Interviewer: The target is a GPP34 domain-containing protein: MTDNLSLPCLMYLLAHDAAAEAPYDRARTALLVRAAALTDLALRGRLREDGGTVTASGTPPTGDVVLDGVLREAGDGHGFKFLVRRHRKRTLAQVEDQLAAAGLLRVKEPRTPFGARRPAVTDPAEPAALHARLATALHDATPVRELPATDAALLALASAGGIRSVVSRREDKTYRARIDACTKSLACLAPGLEHAVRDLPTTMIAAQGGMGGS

The starting design is a 67-residue minibinder: MKKKYYEVKSKSKKEAIKKAKKLAKKIEKKYGDKSLRAYLFPSPKYGYLVIIANKKVLRLYKKYEIR

Folding the sequences together gives this model.
């Protein structure tokens, strides 16, 4: 099931699982799924970077609603860092819809009329298998460029996004060089993508402090 | 070759646990690895999935541990 999921869906499952430090940190998760969608498109060869500006490459649509929505945003004169923040609430909802349609997520009705709906993971085996896959990639002696590119990308995103169920604080220190190599591998896709992922902790702090609210 | 984790699948919970414990003991004997733990998950796809791995791999899935 997770074998066919896009990176934003995989990152959502990792961020939302029972082991996540903040299961309702929607602001962090929204930015993380944006970064994951851009990374997924870059891995597919669907984004180019020229002079700090992101443009779309190729036709036709990917056929994935989340990825195609992000792809249509390319070409508006913006870089990766801006695109990470753009439309993040909409993208998060689309990821939740895709996971619900895949039978991996259920949206629970709020207990009060003013409460927000709470998504819940319905199949714990799938996030657990994904965790085992990523823990193997993190702890293995295999050189980073010999890892599946998606595993390297997920490790970089999980570290930058503060997903401690995937990369604990201790592991972040112990495997710093390996995680840095995973993050650097994104520069081969686009230098601005690497920079946006490295800046993700700062972006997440700014979003929580309301810097982007007005 | 020694894997970083192993999977056991069965429609029967009892059979999945039995197979997983047998496999874990086999790996412990062959490689001397006493750090393995087993984690049981209900799965719509498989019936039951057991993941066998070093306890650090699934450190936050302790409530699913069967050993």
């Amino acid at each position: 099931m997770t074998d066919n999921l896009s990176l934003p869906c995989l990152m959502y499952l990792l961020a939302h699982d029972a082991a996540a430090e903040a299961p309702y940190d929607r602001a962090r998760t929204a930015l993380l799924v944006r970064a994951a969608a851009l990374t997924d498109l870059a891995l597919r060869g669907r984004l180019r970077e020229d002079g700090g500006t992101v443009t779309a490459s190729g036709t036709p649509p990917t056929g994935d609603v989340v990825l195609d929505g992000v792809l249509r945003e390319a070409g508006d004169g913006h870089g990766f860092k801006f695109l990470v923040r753009r439309h993040r609430k909409r993208t998060l909802a689309q990821v939740e819809d895709q996971l619900a349609a895949a039978g991996l997520l259920r949206v629970k009705e709020p207990r009060t009329p003013f409460g927000a709906r709470r998504p819940a993971v319905t199949d714990p085996a799938e996030p657990a298998a994904l965790h085992a896959r990523l823990a193997t990639a993190l702890h293995d002696a295999t050189p980073v460029r010999e890892l599946p590119a998606t595993d390297a990308a997920l490790l970089a995103l999980a570290s930058a996004g503060g997903i401690r169920s995937v990369v604990s604080r201790r592991e972040d220190k112990t495997y710093r060089a390996r995680i840095d190599a995973c993050t650097k591998s994104l520069a081969c896709l686009a230098p601005g993508l690497e920079h946006a992922v490295r800046d993700l902790p700062t972006t997440m702090i700014a979003a929580q402090g309301g810097m982007g609210g007005s | 070759m020694k894997k970083k984790y192993y999977e056991v699948k069965s429609k029967s919970k009892k059979e999945a646990i039995k197979k997983a414990k047998k496999l874990a003991k086999k790996i412990e004997k062959k490689y001397g690895d006493k750090s393995l733990r087993a984690y049981l998950f209900p799965s719509p796809k498989y019936g039951y999935l057991v993941i066998i791995a070093n306890k650090k791999v699934l450190r936050l899935y302790k409530k699913y541990e069967i050993r």

How does it sit?

Designer: All structures and outcomes here come from computation, not experiment. The binder lies mainly against one target helix. Its Phe41, Ile51, Leu58 and Tyr64 cover the stretch from target Pro124 to Ala129, while its Val57, Tyr5 and Lys4 cover Ala132 to Thr136. Binder Tyr61 hydrogen-bonds to target Asp17 and His131.

Interviewer: Binder Lys4 rests on target Thr136. With K4F, does the binder become less sticky?

Designer: No, it is predicted to become stickier, and this becomes the running best. Phe4 meets target Ala135 and His139 as well as Thr136, so the ring probably buries more surface.

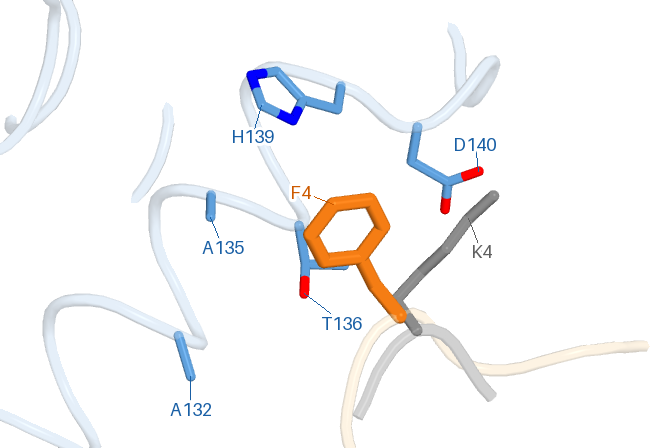
K4F, with the old side chain gray, the new one orange, and target residues including Ala135, Thr136 and His139 blue. Only one of the repeated predictions is pictured each time, with dashes for its possible hydrogen bonds; the text counts only contacts that most of the models share.

Interviewer: Binder Lys45 grazes target Met1. Is K45T bad news for binding?

Designer: Yes, the prediction is bad news, so lysine stays. Threonine makes no lasting contact, perhaps for lack of reach.

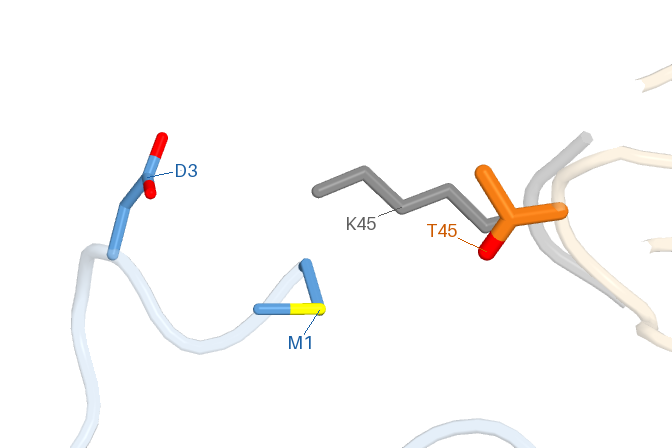
K45T beside target Met1 and Asp3.

Interviewer: Binder Leu58 leans on target Ala128. Assess whether L58K damages binding.

Designer: It does; predicted binding suffers badly. Lysine loses that contact, and binder Val57 leaves target Ala132. A charge seems poorly suited to this nonpolar patch.

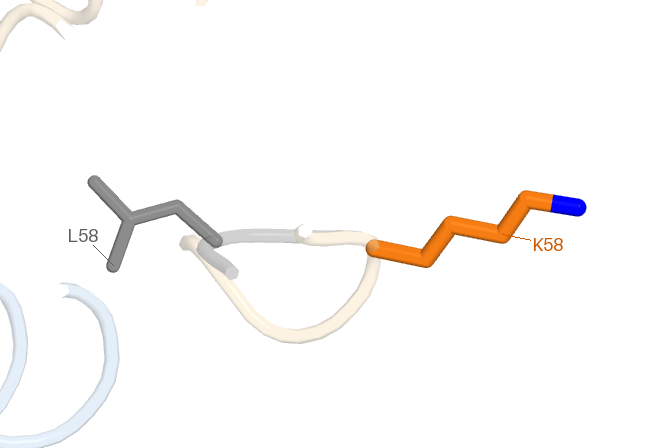
L58K, with the old binder laid onto the new pose.

Interviewer: Besides hydrogen-bonding, binder Tyr61 presses against target Ala128 and His131. Does Y61I make the binder less sticky?

Designer: Yes, far less sticky in the model. Isoleucine touches target His131 and Ala132, and the binder shifts, gaining hydrogen bonds to target Asp123 and Glu126 but losing packing elsewhere. Those bonds apparently cannot compensate.

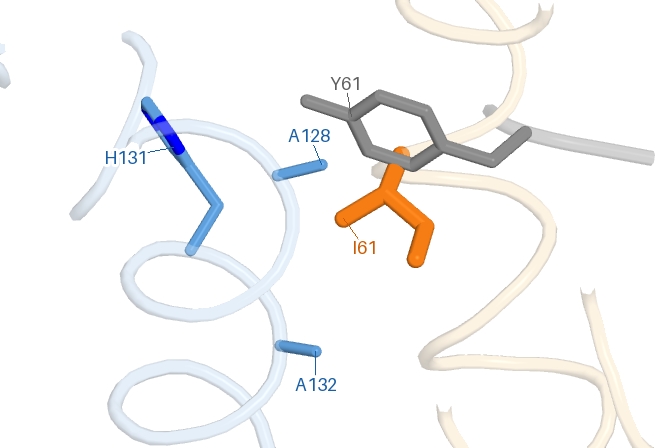
Y61I near target Ala128, His131 and Ala132, with the old binder laid onto the new pose.

Interviewer: Binder Ile51, on a strand, covers target Ala128 and Ala129. Is I51V bad news?

Designer: Yes, very bad news for predicted binding. Valine, just one carbon smaller, holds neither contact. Alanines project so little that the binder probably must supply the reach.

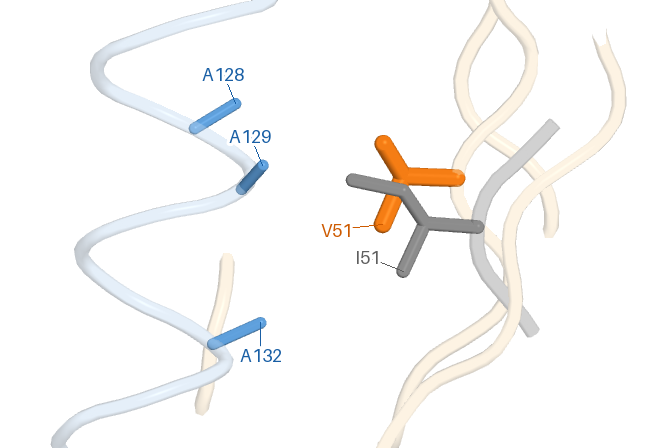
I51V facing target Ala128, Ala129 and Ala132.

Interviewer: Does I51W, over those same alanines, damage binding?

Designer: It does; modelled binding suffers greatly, and no reliable pose emerges. Tryptophan may be too bulky for the gap.

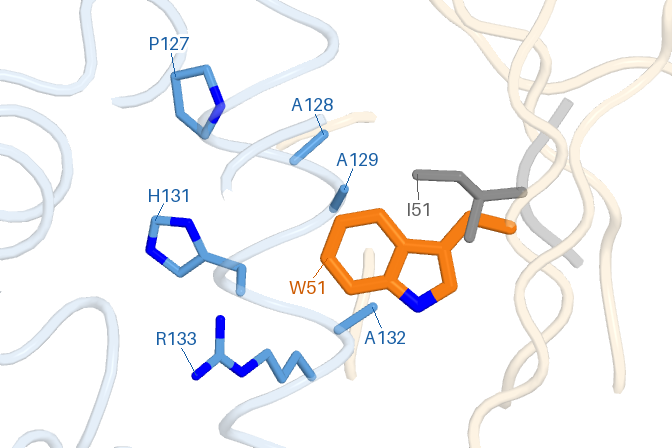
I51W laid onto the earlier design's pose, near target Ala128, Ala129 and Ala132.

Interviewer: Y61V replaces the binder ring lying on target Ala128 and His131. Is this variant less sticky?

Designer: Yes, it is computed to be much less sticky, and its placement is uncertain. Valine likely cannot fill the ring's space.

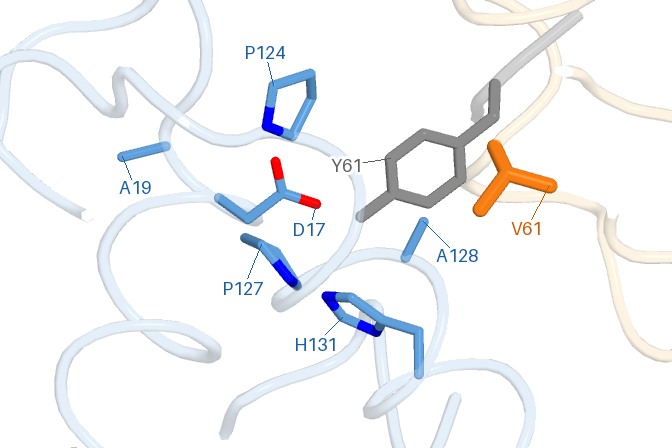
Y61V among target residues including Asp17, Ala128 and His131.

Interviewer: Binder Tyr64 sits against target Pro124. Is Y64S bad news?

Designer: Yes, for predicted binding it is. Serine loses the contact, and binder Pro42 replaces Phe41 against that proline. Aromatic rings stack well on proline, which may explain the cost.

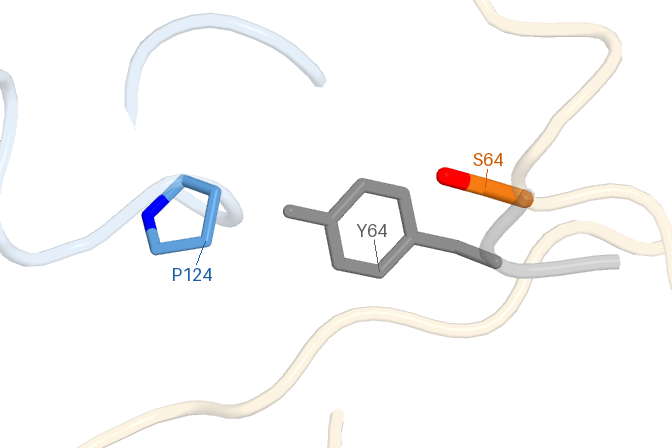
Y64S beside target Pro124.

Interviewer: Assess whether I51S, at the binder's contact with target Ala128 and Ala129, damages binding.

Designer: It does; computed binding falls sharply, with no dependable pose. Serine is presumably too small and polar. The running best still carries only K4F.

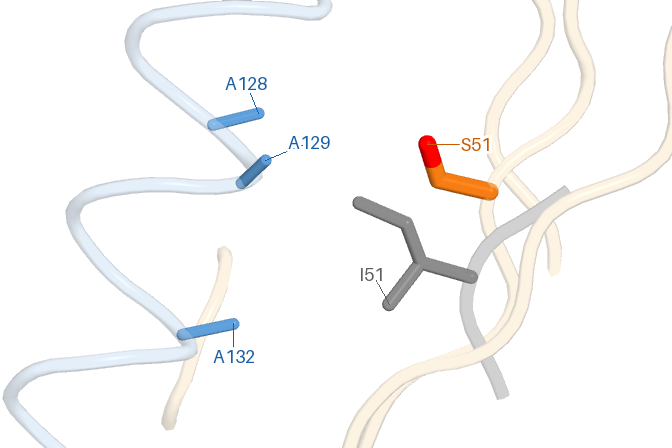
I51S opposite target Ala128, Ala129 and Ala132.

Interviewer: Binder Tyr5 now lies across target Ala132, Arg133 and Thr136. Does Y5H cost stickiness?

Designer: No, the variant is predicted to be stickier, and Y5H joins the running best. Histidine stays against target Ala132 and hydrogen-bonds to its backbone and to Thr136, which probably outweighs the lost packing.

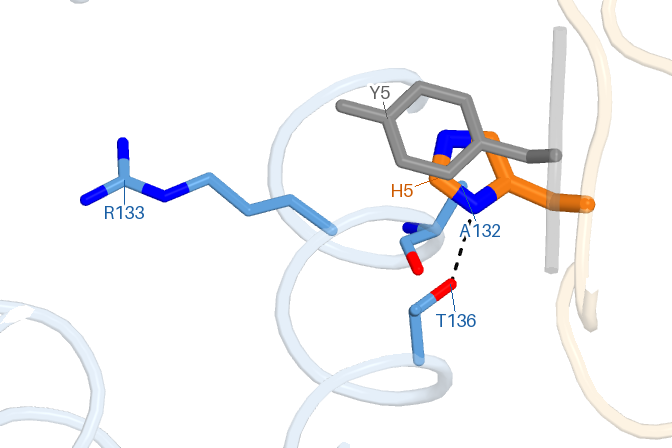
Y5H beside target Ala132, Arg133 and Thr136.

Interviewer: Is H5L, replacing that hydrogen-bonded histidine, bad news?

Designer: Yes, very bad news in the model, so histidine stays. Leucine still touches target Ala132 but cannot make those bonds, suggesting that polarity matters here. Binder Leu60 also loses contact with target Asp17.

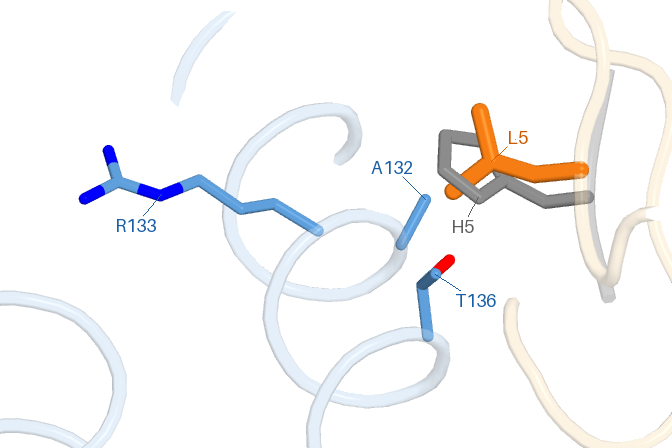
H5L beside target Ala132, Arg133 and Thr136.

Interviewer: Binder Lys55, in a loop, has no persistent target contact. Does K55P damage binding?

Designer: It doesn't; predicted binding is about level, and the mutation is not kept. Proline also stays clear of the target. Elsewhere, the binder gains packing on target Met1 and loses contacts with Asp17.

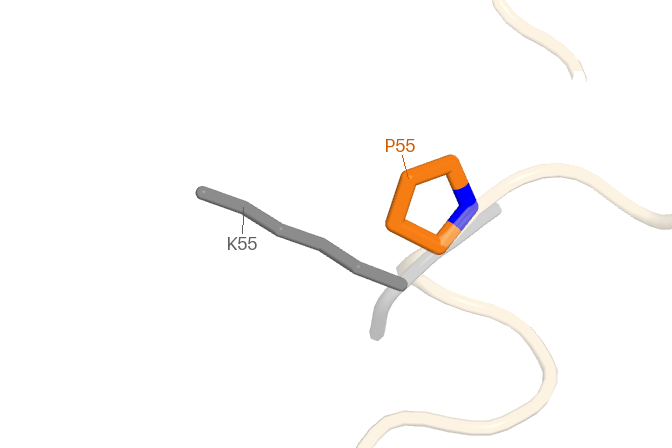
K55P, with no target residue close enough to draw.

Interviewer: Neighbouring binder Asn54 also lacks a steady partner. Is N54P less sticky?

Designer: No, it is modelled as stickier and enters the running best. Proline makes no lasting contact itself, though binder Tyr61 gains one with target Pro127. Proline may stiffen the loop, but the contacts don't establish the cause.

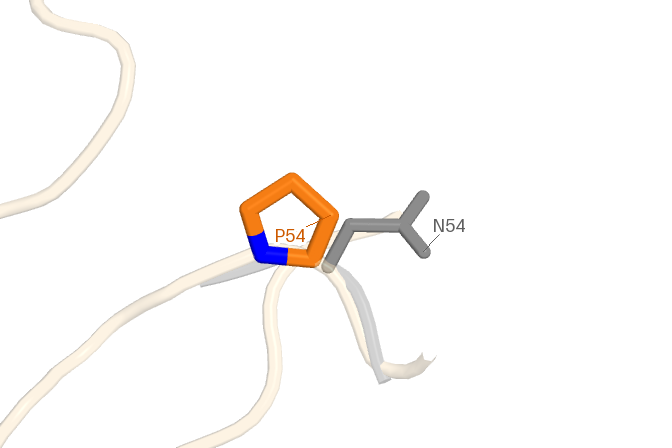
N54P, with no target residue within drawing range.

Interviewer: Binder Tyr61 now rests on target Pro127, Ala128 and His131. Is Y61F bad news?

Designer: No, neither good nor bad in the prediction, so tyrosine stays. Phenylalanine keeps the same contacts, suggesting that the ring matters more than its hydroxyl.

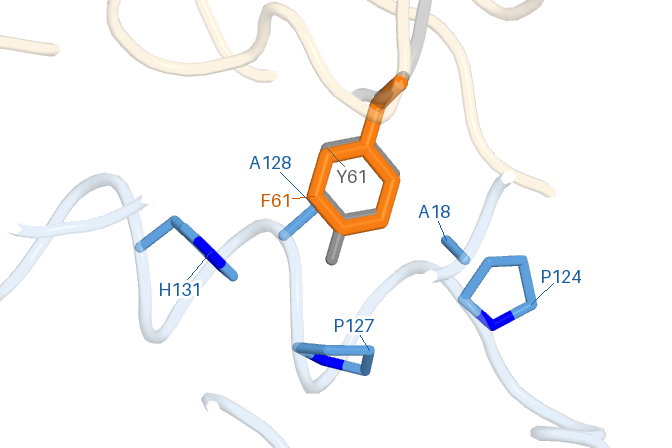
Y61F among target residues including Pro127, Ala128 and His131.

Interviewer: Binder Lys45 now lies against target Met1. Assess whether K45R damages binding.

Designer: It doesn't; expected binding is roughly stable, and lysine remains. Arginine preserves the charge and contact, which may be why. Binder Arg59 gains a hydrogen bond to target Arg164's backbone, while binder Tyr61 leaves target Pro127.

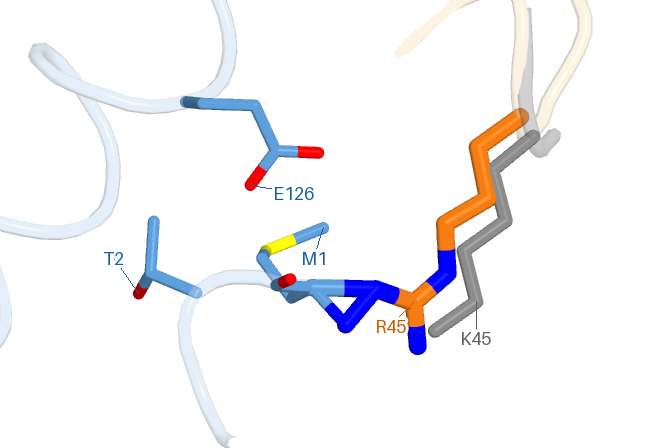
K45R near target Met1, Thr2 and Glu126.

Interviewer: With K45E at that same contact with target Met1, is the binder less sticky?

Designer: Yes, less sticky by prediction. Glutamate hydrogen-bonds to target Met1's backbone, and binder Arg59 again bonds to target Arg164. But the new negative charge sits near target Glu126, and repulsion likely outweighs those gains.

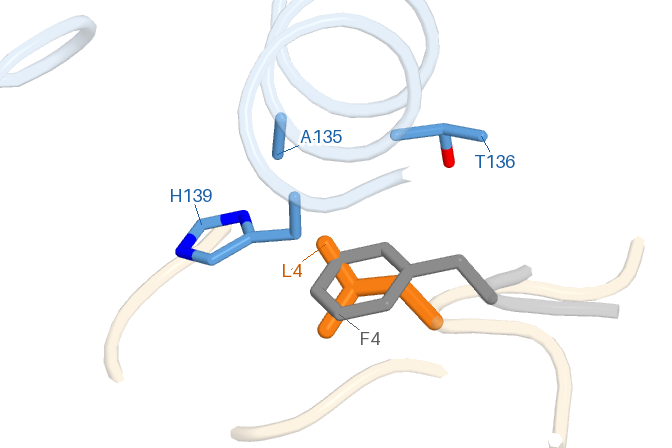
K45E near target Met1, Thr2 and Glu126.

Interviewer: Binder Phe4 spans target Ala135, Thr136 and His139. Is F4L bad news?

Designer: Yes, predicted binding weakens. Leucine touches the same residues, and binder Arg59 bonds to target Arg164, so the contacts don't explain the drop. A flat ring may cover the patch more fully.

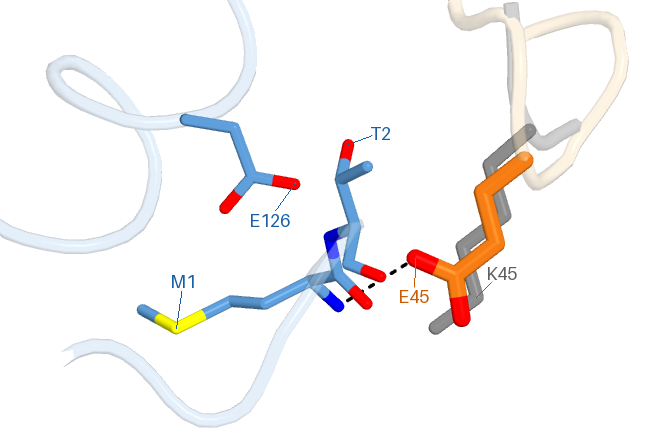
F4L beside target Ala135, Thr136 and His139.

Interviewer: Which design is best overall?

Designer: The one carrying K4F, Y5H and N54P, with a confidently modelled interface and far better predicted binding than the start: MKKFHYEVKSKSKKEAIKKAKKLAKKIEKKYGDKSLRAYLFPSPKYGYLVIIAPKKVLRLYKKYEIR

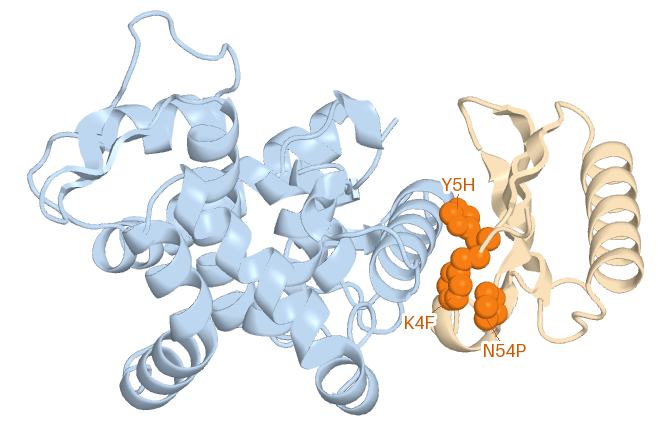
The final complex, target pale blue and binder pale orange, with changed side chains as orange spheres.

Interviewer: What does this target want from a binder?

Designer: The predictions favor closely fitted nonpolar side chains along its alanine-rich helix. On the binder, that means isoleucine at 51, leucine at 58, and aromatic rings at 4, 61 and 64. They also favor a hydrogen-bonding histidine at 5, proline at 54 and a long, positive side chain at 45.

They argue against shrinking or greatly enlarging residue 51, trading those rings for smaller side chains, or placing leucine at 5, lysine at 58 or a negative charge near target Glu126.